# Substitutions in a minibinder against a Rhodothermales ferritin/DPS domain protein

The target is a ferritin/DPS protein domain-containing protein from Rhodothermales.

Target sequence: MFPVLRPILNKGGAGRYISREETVPRLNPLVAQHLRVLSAYDYALPRLSSAIDATELNALMPYARTHAAKLSETVFSMGGTPPNGTDLEPGASGQGTTDAEMLYHILDLERAYHDALSEEVDSVHHQERTRAILTHVADGSETRLEALRALTNRLPRPARD

Starting binder sequence: SDEEEEELVERLRRMVNHYSENLFQGLLIDYLADSDERTREIVKEFMEEIENPKRKAALKAKYRKKFGE

Co-folded model of the target and the binder:
Amino acid sequence: MFPVLRPILNKGGAGRYISREETVPRLNPLVAQHLRVLSAYDYALPRLSSAIDATELNALMPYARTHAAKLSETVFSMGGTPPNGTDLEPGASGQGTTDAEMLYHILDLERAYHDALSEEVDSVHHQERTRAILTHVADGSETRLEALRALTNRLPRPARD
Amino acid sequence: SDEEEEELVERLRRMVNHYSENLFQGLLIDYLADSDERTREIVKEFMEEIENPKRKAALKAKYRKKFGE
């Protein structure tokens, strides 16, 4: 009658939280998704024709960058090495040429990222500090997602494919 | 504690080296804007250790623009 049935919930119990070694491969894909979102912002900002929309989009960048860095620092603290975006393709195709195409592309990336963050927070027994950071990053992602929904609400969604 | 501070210092060094590329220097600067003064002082010292003079100068300029130092 041994550890097969041990409770998953355990305050401060190292044996019940996922390990540092298990944490790194779970966080690194999230860092990569976050960097891809930032890359899409960087692509769109100089290309948007609407100065008002560009200003609103740009206002989201500082917190987004801070959260990417905090998530990366968390990976470093676990002894890992996070992605740094050198494997992102310059001028990635499919990011759009019109304001609507670019903004809906960002919205789709932000929605997928927020979903991934939420699932990670809800489904994995991360160490308490890591969970707090993921929750904070997810809250920031939700704020950006709501802002993107507002920006795109006035625009027709481009044809799929 | 001394052990905890030493771990923090080493992580900050790795972050400075990791984000020394111009594209990612903004990540570091915005992280520092949300950090305490001790963290900023430590990173400022590590910027001097950057080997590439163009990258060092670019990061120092962003730091000075953001924090006035």
């Amino acid at each position: 009658m041994f550890p097969v049935l041990r409770p998953i919930l355990n305050k401060g119990g190292a044996g019940r939280y996922i390990s540092r070694e298990e944490t790194v491969p779970r966080l690194n894909p999230l860092v990569a998704q976050h960097l891809r979102v930032l890359s899409a912002y960087d692509y769109a900002l100089p290309r948007l024709s609407s100065a008002i929309d560009a200003t609103e989009l740009n206002a989201l960048m500082p917190y987004a960058r801070t959260h990417a860095a905090k998530l990366s620092e968390t990976v470093f603290s676990m002894g890992g090495t996070p992605p740094n975006g050198t494997d992102l393709e310059p001028g990635a195709s499919g990011q759009g040429t019109t304001d609507a195409e670019m903004l809906y592309h960002i919205l789709d990336l932000e929605r997928a990222y927020h979903d991934a963050l939420s699932e990670e927070v809800d489904s994995v027994h991360h160490q308490e500090r890591t969970r707090a950071i993921l929750t904070h990053v997810a809250d920031g992602s939700e704020t950006r997602l709501e802002a993107l929904r507002a920006l795109t609400n006035r625009l027709p969604r481009p044809a799929r494919d | 504690s001394d052990e905890e501070e030493e771990e923090l210092v080493e992580r900050l060094r790795r972050m400075v080296n990791h984000y020394s590329e111009n594209l990612f220097q903004g990540l570091l600067i915005d992280y520092l804007a949300d950090s305490d003064e001790r963290t900023r002082e430590i990173v400022k010292e590590f910027m001097e250790e950057i080997e590439n003079p163009k990258r060092k100068a670019a990061l120092k300029a962003k730091y000075r623009k953001k924090f006035g130092e």

All structures and binding outcomes described here are computed predictions, not measurements.

## 1. Y19F+L27I

Q: What does Y19F+L27I do to the starting binder?

A: It gives a large predicted gain and becomes the reference, the design on which the next mutant is built. In binder helix 1, Phe19 gives up tyrosine's hydrogen bond to target Ser72 but still rests against it. In helix 2, Leu27 meets only target Arg65, whereas Ile27 also reaches Leu38, Ala68 and Ala69. Binder Met15 gains contact with Ala69 too. Broader nonpolar packing probably helps, though neither substitution is tested alone here.

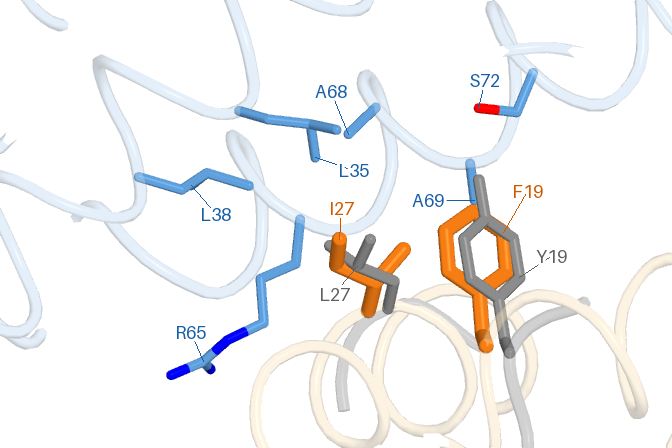
Y19F and L27I, with old side chains gray, new ones orange and target residues, including Leu38, Arg65, Ala69 and Ser72, blue. Each close-up shows one of several predicted models, with close polar atoms joined by dashes; the discussion ignores those that don't recur across predictions.

## 2. F24L+L32A

Q: How does F24L+L32A, in helix 2, compare with the reference?

A: It is predicted to weaken binding and is dropped. Binder Phe24 touches target Leu35, Asn84 and Gly85, while Leu24 keeps only Leu35. Contacts with target Ala68, Glu73 and Gly80 are lost elsewhere. Binder position 32 has no steady target contact before or after, so any effect of alanine there is presumably indirect. Either substitution could be responsible.

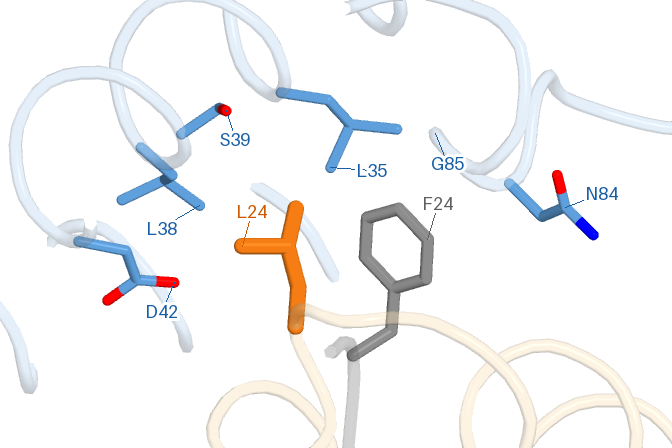
F24L beside target Leu35, Asn84 and Gly85.

## 3. Y31D

Q: What happens with Y31D alone?

A: The predicted loss is large, and the reference stays. Tyr31, in binder helix 2, lies against target Ala69, Lys70 and Glu73 and hydrogen-bonds to Glu73. The mutant cannot be placed reliably on the target. Aspartate removes the ring and would bring negative charge near Glu73, both plausible costs.

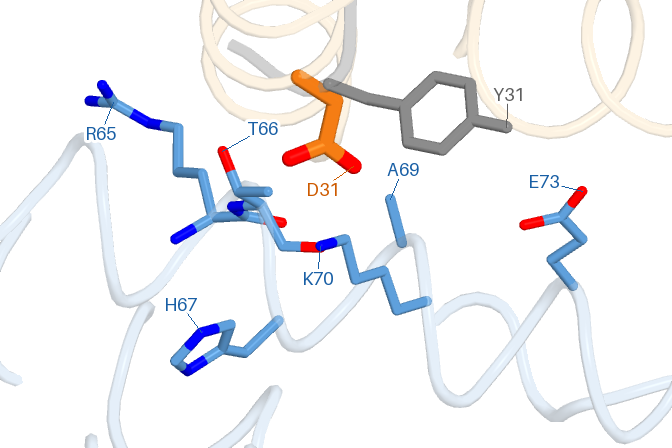
Y31D overlaid on the reference pose, near target Ala69, Lys70 and Glu73.

## 4. R14S+I27E

Q: What is the effect of R14S+I27E?

A: The modelled interaction gets much weaker, and neither substitution is kept. In the reference, Arg14 of helix 1 lies on target Phe76 and hydrogen-bonds to the Gly80 backbone, while binder Ile27 sits among target Leu38, Arg65, Ala68 and Ala69. The mutant's bound arrangement is uncertain. Serine may be too short to reach Phe76, and glutamate may suit the largely nonpolar patch poorly despite the nearby arginine.

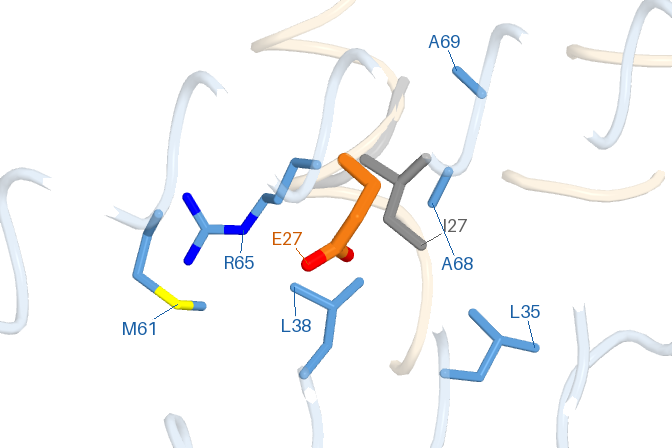
I27E superimposed on the reference pose, with target Leu38, Arg65, Ala68 and Ala69.

## 5. R14K+G26D

Q: How does the binder respond to R14K+G26D?

A: The pair is predicted to improve binding and becomes the reference. Binder Lys14 stays on target Phe76 without the hydrogen bond to Gly80. In helix 2, Asp26 rests against target Arg65, which glycine only grazes, while binder Ile27 loses target Ala68. An acidic side chain beside arginine could explain the gain, but no salt bridge is modelled between them, and lysine may also contribute.

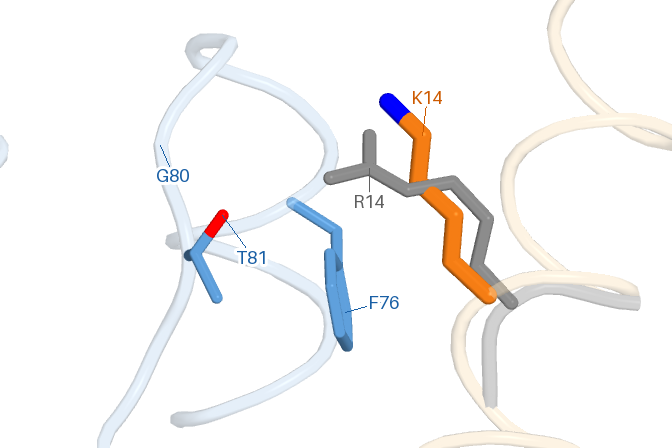
R14K with target Phe76, Gly80 and Thr81.

## 6. I27L

Q: What if I27L restores the starting leucine?

A: A predicted loss follows, so Ile27 stays. Both isomers touch target Leu38 and Arg65, but leucine meets Ala68 in place of Ala69. Binder Tyr31 also loses its packing and hydrogen bond with target Glu73, and binder Arg11 comes close to the like-charged target Arg129. Since the isomers are similarly hydrophobic, the position of the branch seems to matter, perhaps by setting how helix 2 sits.

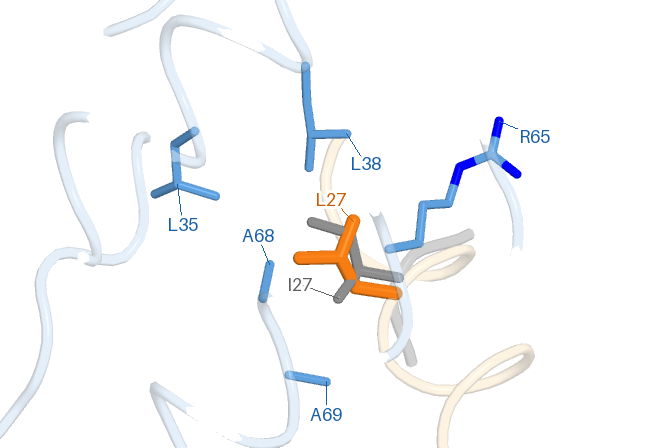
I27L among target Leu38, Arg65, Ala68 and Ala69.

## 7. M15V

Q: What does M15V do in helix 1?

A: It is predicted to impair binding severely, and methionine is retained. Binder Met15 spans target Ala69, Glu73 and Phe76, whereas valine reaches only Glu73. Binder Tyr31 stops packing against Glu73, and binder Arg11 again approaches target Arg129. A long, flexible side chain appears to cover this stretch of target helix better than a short, branched one.

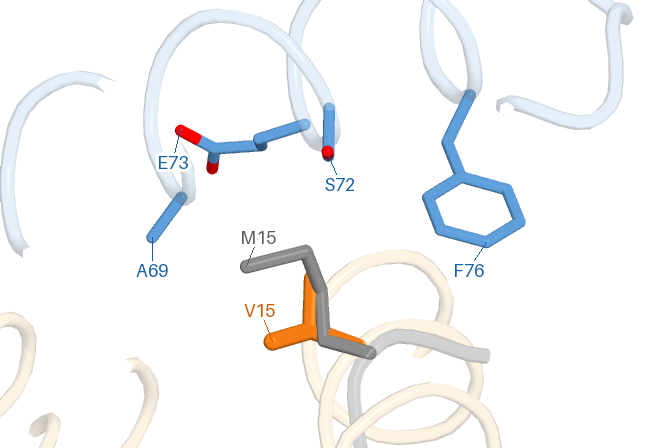
M15V facing target Ala69, Glu73 and Phe76.

## 8. F19W+D26Y

Q: How does F19W+D26Y fare?

A: It brings a large predicted loss and is set aside. In the reference, binder Phe19 fits against target Ala69 and Ser72, and binder Asp26 against target Arg65. No dependable complex emerges for the mutant. Both new side chains are bulkier and might crowd the interface, and tyrosine also removes a negative charge beside Arg65.

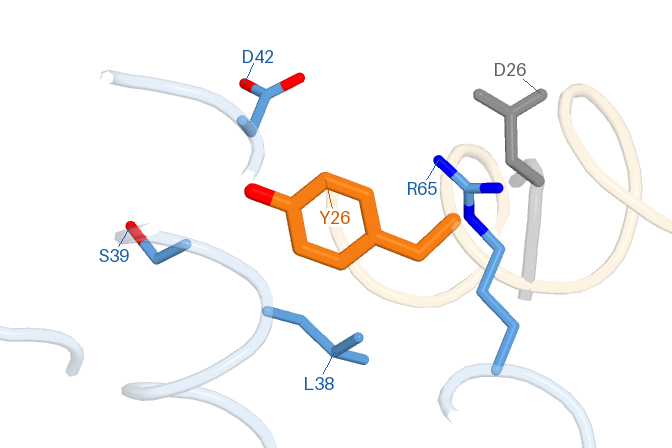
D26Y near target Leu38, Asp42 and Arg65.

## 9. K14Y+Y31R

Q: What comes of K14Y+Y31R?

A: Binding is predicted to weaken sharply, leaving the reference unchanged. Binder Lys14 normally contacts target Phe76, and binder Tyr31 contacts target Ala69 and Glu73. Arginine could in principle pair with Glu73, but the mutant's placement is too uncertain to assign contacts. Losing the ring at 31 is a plausible cause, as with Y31D, although K14Y may add to the damage.

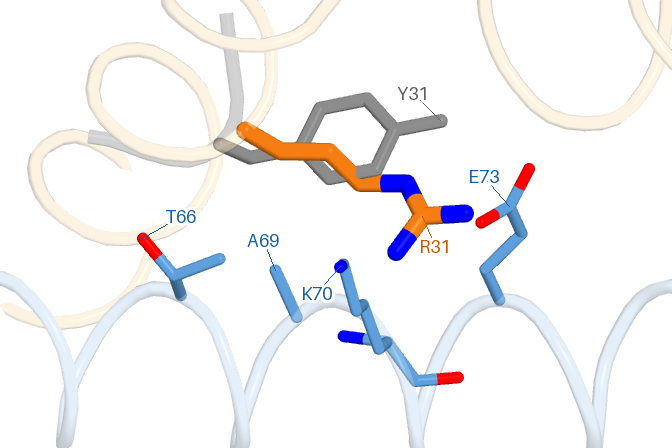
Y31R laid over the reference pose, beside target Ala69, Lys70 and Glu73.

## 10. Y31Q

Q: What about Y31Q, which places a neutral polar residue there?

A: The modelled interaction gets far weaker, and Tyr31 remains. Glutamine can form hydrogen bonds, yet the mutant has no well-defined bound position. Since both an acid and a neutral amide do badly, charge repulsion alone is an unlikely explanation. Tyrosine probably suits the site by laying a flat ring on target Ala69 while presenting a hydroxyl to Glu73.

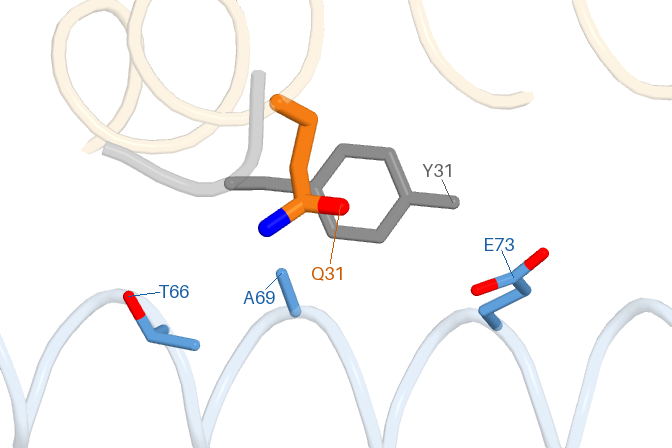
Y31Q with target Thr66, Ala69 and Glu73.

## 11. F24L

Q: What does F24L do by itself?

A: It is predicted to strengthen binding, and this mutant becomes the reference. Binder Phe24 here touches Gly85 in a target loop, while Leu24 touches the neighboring Asn84. That small shift does not readily explain the gain. The contrast with mutant 2 could reflect either L32A in that mutant or the R14K+G26D background now present.

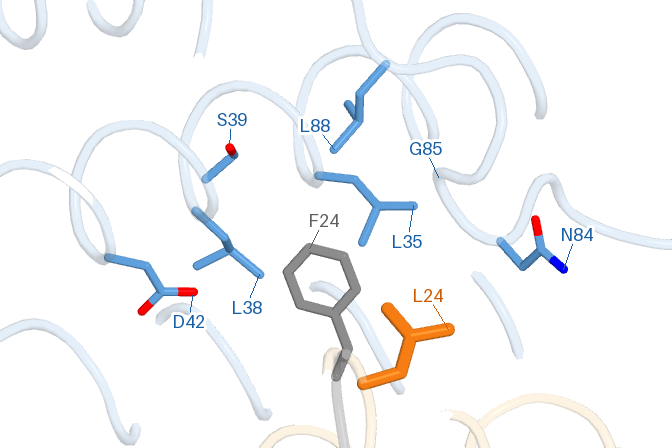
F24L alongside target Leu35, Asn84, Gly85 and Leu88.

## 12. D30E+D34W

Q: How does D30E+D34W, in helix 2, turn out?

A: The result is a predicted loss, and both aspartates stay. Binder Glu30 still touches target Pro62 and Arg65 but lacks Asp30's salt bridge to Arg65 and backbone hydrogen bond to Thr66. Binder Trp34 keeps contact with target Thr66, adds a hydrogen bond to it and reaches Tyr63, but forfeits the salt bridge to Lys70. Binder Ile27 regains target Ala68. The added contacts apparently do not make up for the lost charge pairs.

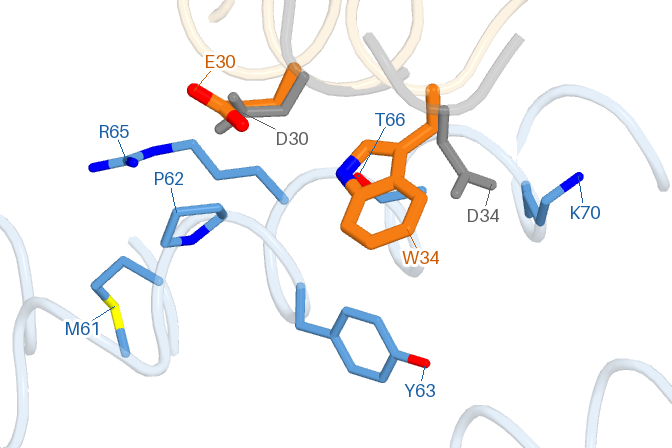
D30E and D34W with target Pro62, Tyr63, Arg65, Thr66 and Lys70.

## 13. F19H+I27M

Q: What follows from F19H+I27M?

A: It is predicted to impair binding greatly and is discarded. Binder His19 only brushes target Ser72, where phenylalanine sits against both Ala69 and Ser72. Binder Met27 keeps isoleucine's partners and adds target Leu35 and Ala68, while binder Arg11 loses its packing against target Glu73. The more polar ring may cover its patch poorly, or methionine may fit less snugly despite its wider reach.

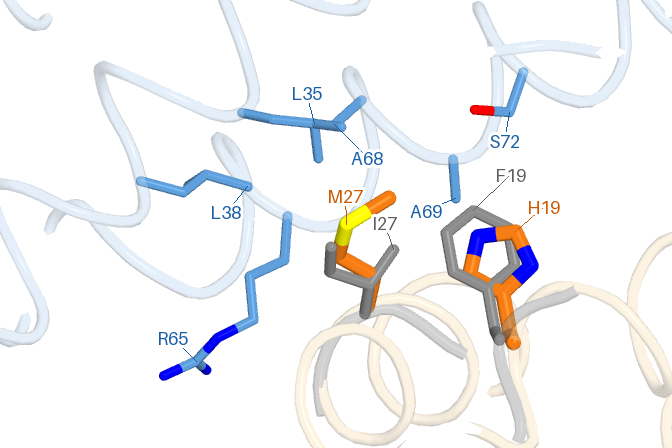
F19H and I27M near target Leu35, Leu38, Arg65, Ala69 and Ser72.

## 14. L24Y+D30V

Q: Where does L24Y+D30V leave the binder?

A: The predicted loss is large, so the reference holds. Binder Tyr24 extends beyond target Asn84 to Leu35 and Gly85. Binder Val30 touches target Arg65 and Thr66 but loses Pro62, the salt bridge and the backbone hydrogen bond. Elsewhere in the binder, Ile27 gains target Ala68, but Met15 and Phe19 leave target Ala69, and Asp34 leaves target Thr66. This suggests a shift involving both helices, possibly because Asp30 no longer anchors helix 2.

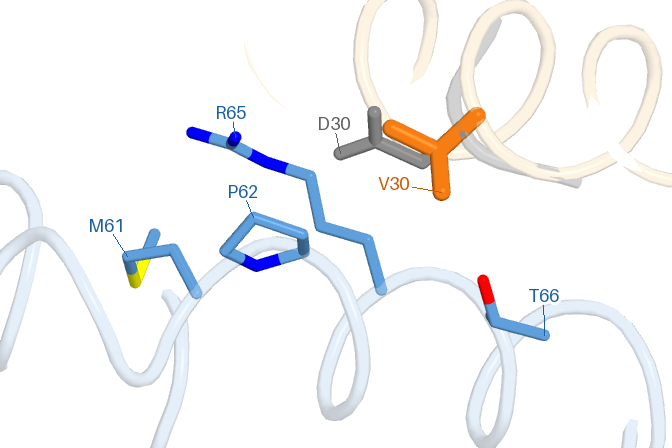
D30V opposite target Pro62, Arg65 and Thr66.

## 15. L24F+D26K

Q: How does L24F+D26K compare?

A: The modelled interaction weakens greatly, and the pair is not adopted. The reference has Leu24 against target Asn84 and Asp26 against target Arg65, while the mutant yields no trustworthy binding geometry. Mutant 11 already favors leucine over phenylalanine at 24, and lysine at 26 would be expected to repel Arg65.

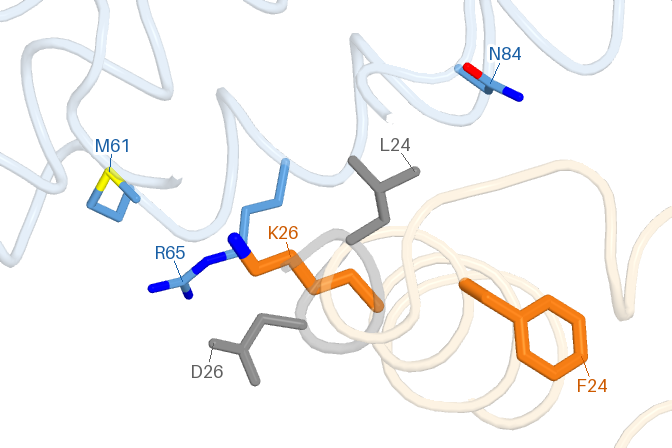
L24F and D26K with target Met61, Arg65 and Asn84.

## 16. M15I+L24K

Q: What does M15I+L24K change?

A: It is predicted to weaken binding, and the reference is kept. Binder Ile15 holds target Glu73 and Phe76 but misses Ala69, and binder position 24 moves from target Asn84 to Gly85. Valine at 15 also misses Ala69, which supports a role for methionine's reach, though lysine's share of this loss is unknown.

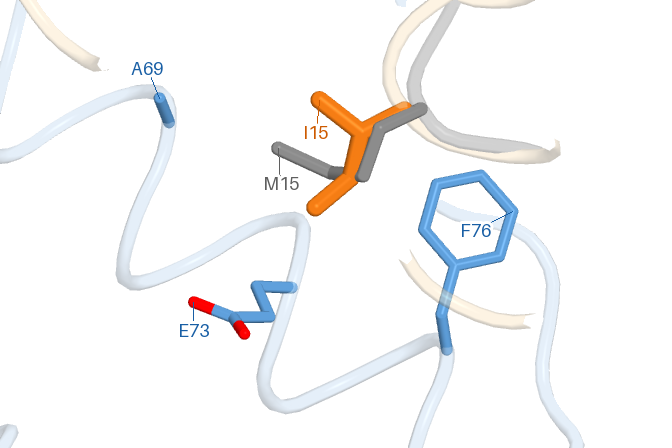
M15I against target Ala69, Glu73 and Phe76.

## 17. R11K+D26S

Q: What is the outcome of R11K+D26S?

A: A large predicted loss rules the pair out. Arg11, in binder helix 1, lies along target Glu73 and Ser77 and forms a salt bridge with Glu73. Lys11 has the same charge but loses that bridge, merely skimming Phe76 and Ser77. Binder Ser26 still touches target Arg65, without a complementary charge. Both substitutions may therefore reduce electrostatic attraction.

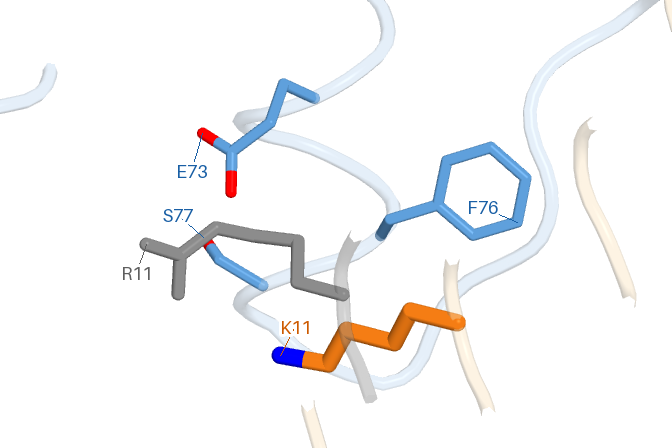
R11K near target Glu73, Phe76 and Ser77.

## 18. L24V+D26K

Q: What happens with L24V+D26K?

A: Binding is predicted to be much weaker, and neither substitution carries forward. With the mutant's position unresolved, it is unclear what becomes of the reference's contacts with target Asn84 and Arg65. Valine may fall short of the target loop, but the substitution shared with mutant 15 is D26K, which points toward charge reversal beside Arg65 without isolating it.

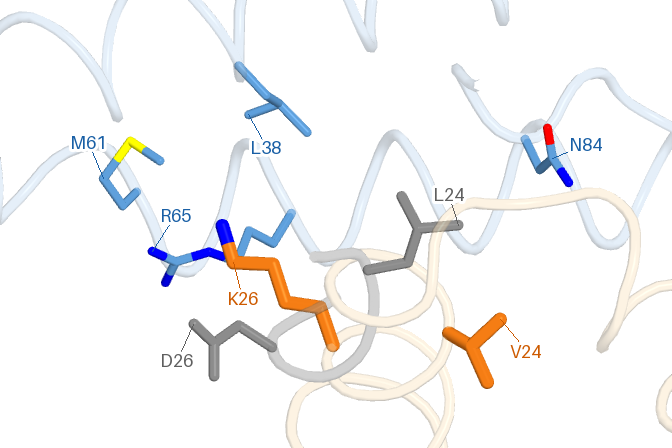
L24V and D26K mapped onto the reference pose, with target Leu38, Arg65 and Asn84.

## 19. I27M+D30Y

Q: How does I27M+D30Y affect the interaction?

A: The modelled interaction gets far weaker, and the reference stands. Binder Ile27 normally nestles against target Leu38, Arg65 and Ala69, and binder Asp30 engages target Pro62, Arg65 and Thr66. The mutant gives no reliable complex to inspect. Tyrosine cannot replace aspartate's salt bridge, a likely cost, although methionine may also contribute.

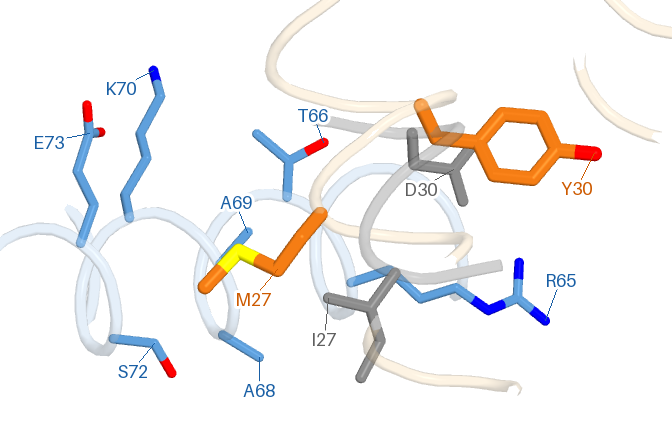
I27M and D30Y overlaid on the reference pose, near target Arg65, Thr66, Ala68 and Ala69.

## The resulting design

The best design is mutant 11, which carries R14K+Y19F+F24L+G26D+L27I. It shows a large predicted gain over the starting binder, and its interface is modelled with confidence.

Final binder sequence: SDEEEEELVERLRKMVNHFSENLLQDILIDYLADSDERTREIVKEFMEEIENPKRKAALKAKYRKKFGE

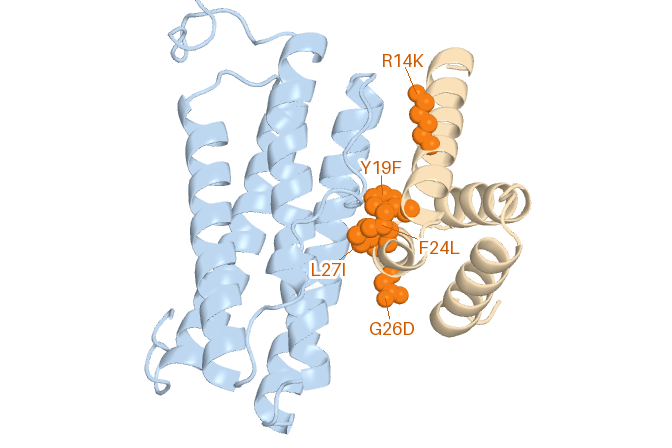
The whole final complex, with the target pale blue, the binder pale orange and side chains that differ from the start as orange spheres.

## What this target wants from a binder

The predictions favor a closely fitted nonpolar center around target Ala69. Binder Met15 supplies a long, flexible chain reaching to target Phe76, Phe19 a nonpolar ring beside target Ser72, and Ile27 a branched shape against target Leu38 and Arg65. Binder Tyr31 adds a ring and a hydrogen bond to target Glu73. Single substitutions support the choices at 15, 27 and 31, while the case for Phe19 rests on paired ones.

Around this center, the predictions favor complementary charges: binder Arg11 with target Glu73, binder Asp26 and Asp30 beside target Arg65, and binder Asp34 with target Lys70. These preferences are also inferred from pairs. Toward the target's loop, binder Lys14 and the unvaried His18 cover target Phe76, with His18 also touching Pro82 and Asn84 and hydrogen-bonding to the Pro83 backbone. Leucine is preferred to phenylalanine at binder position 24 in the final background.

The predictions disfavor short, branched residues at 15, loss of the ring at 31, positive charge at 26 and trading salt bridges for bulk. Even conservative exchanges, such as isoleucine to leucine at 27, can impair modelled binding, and touching more of the target does not by itself bring a predicted gain.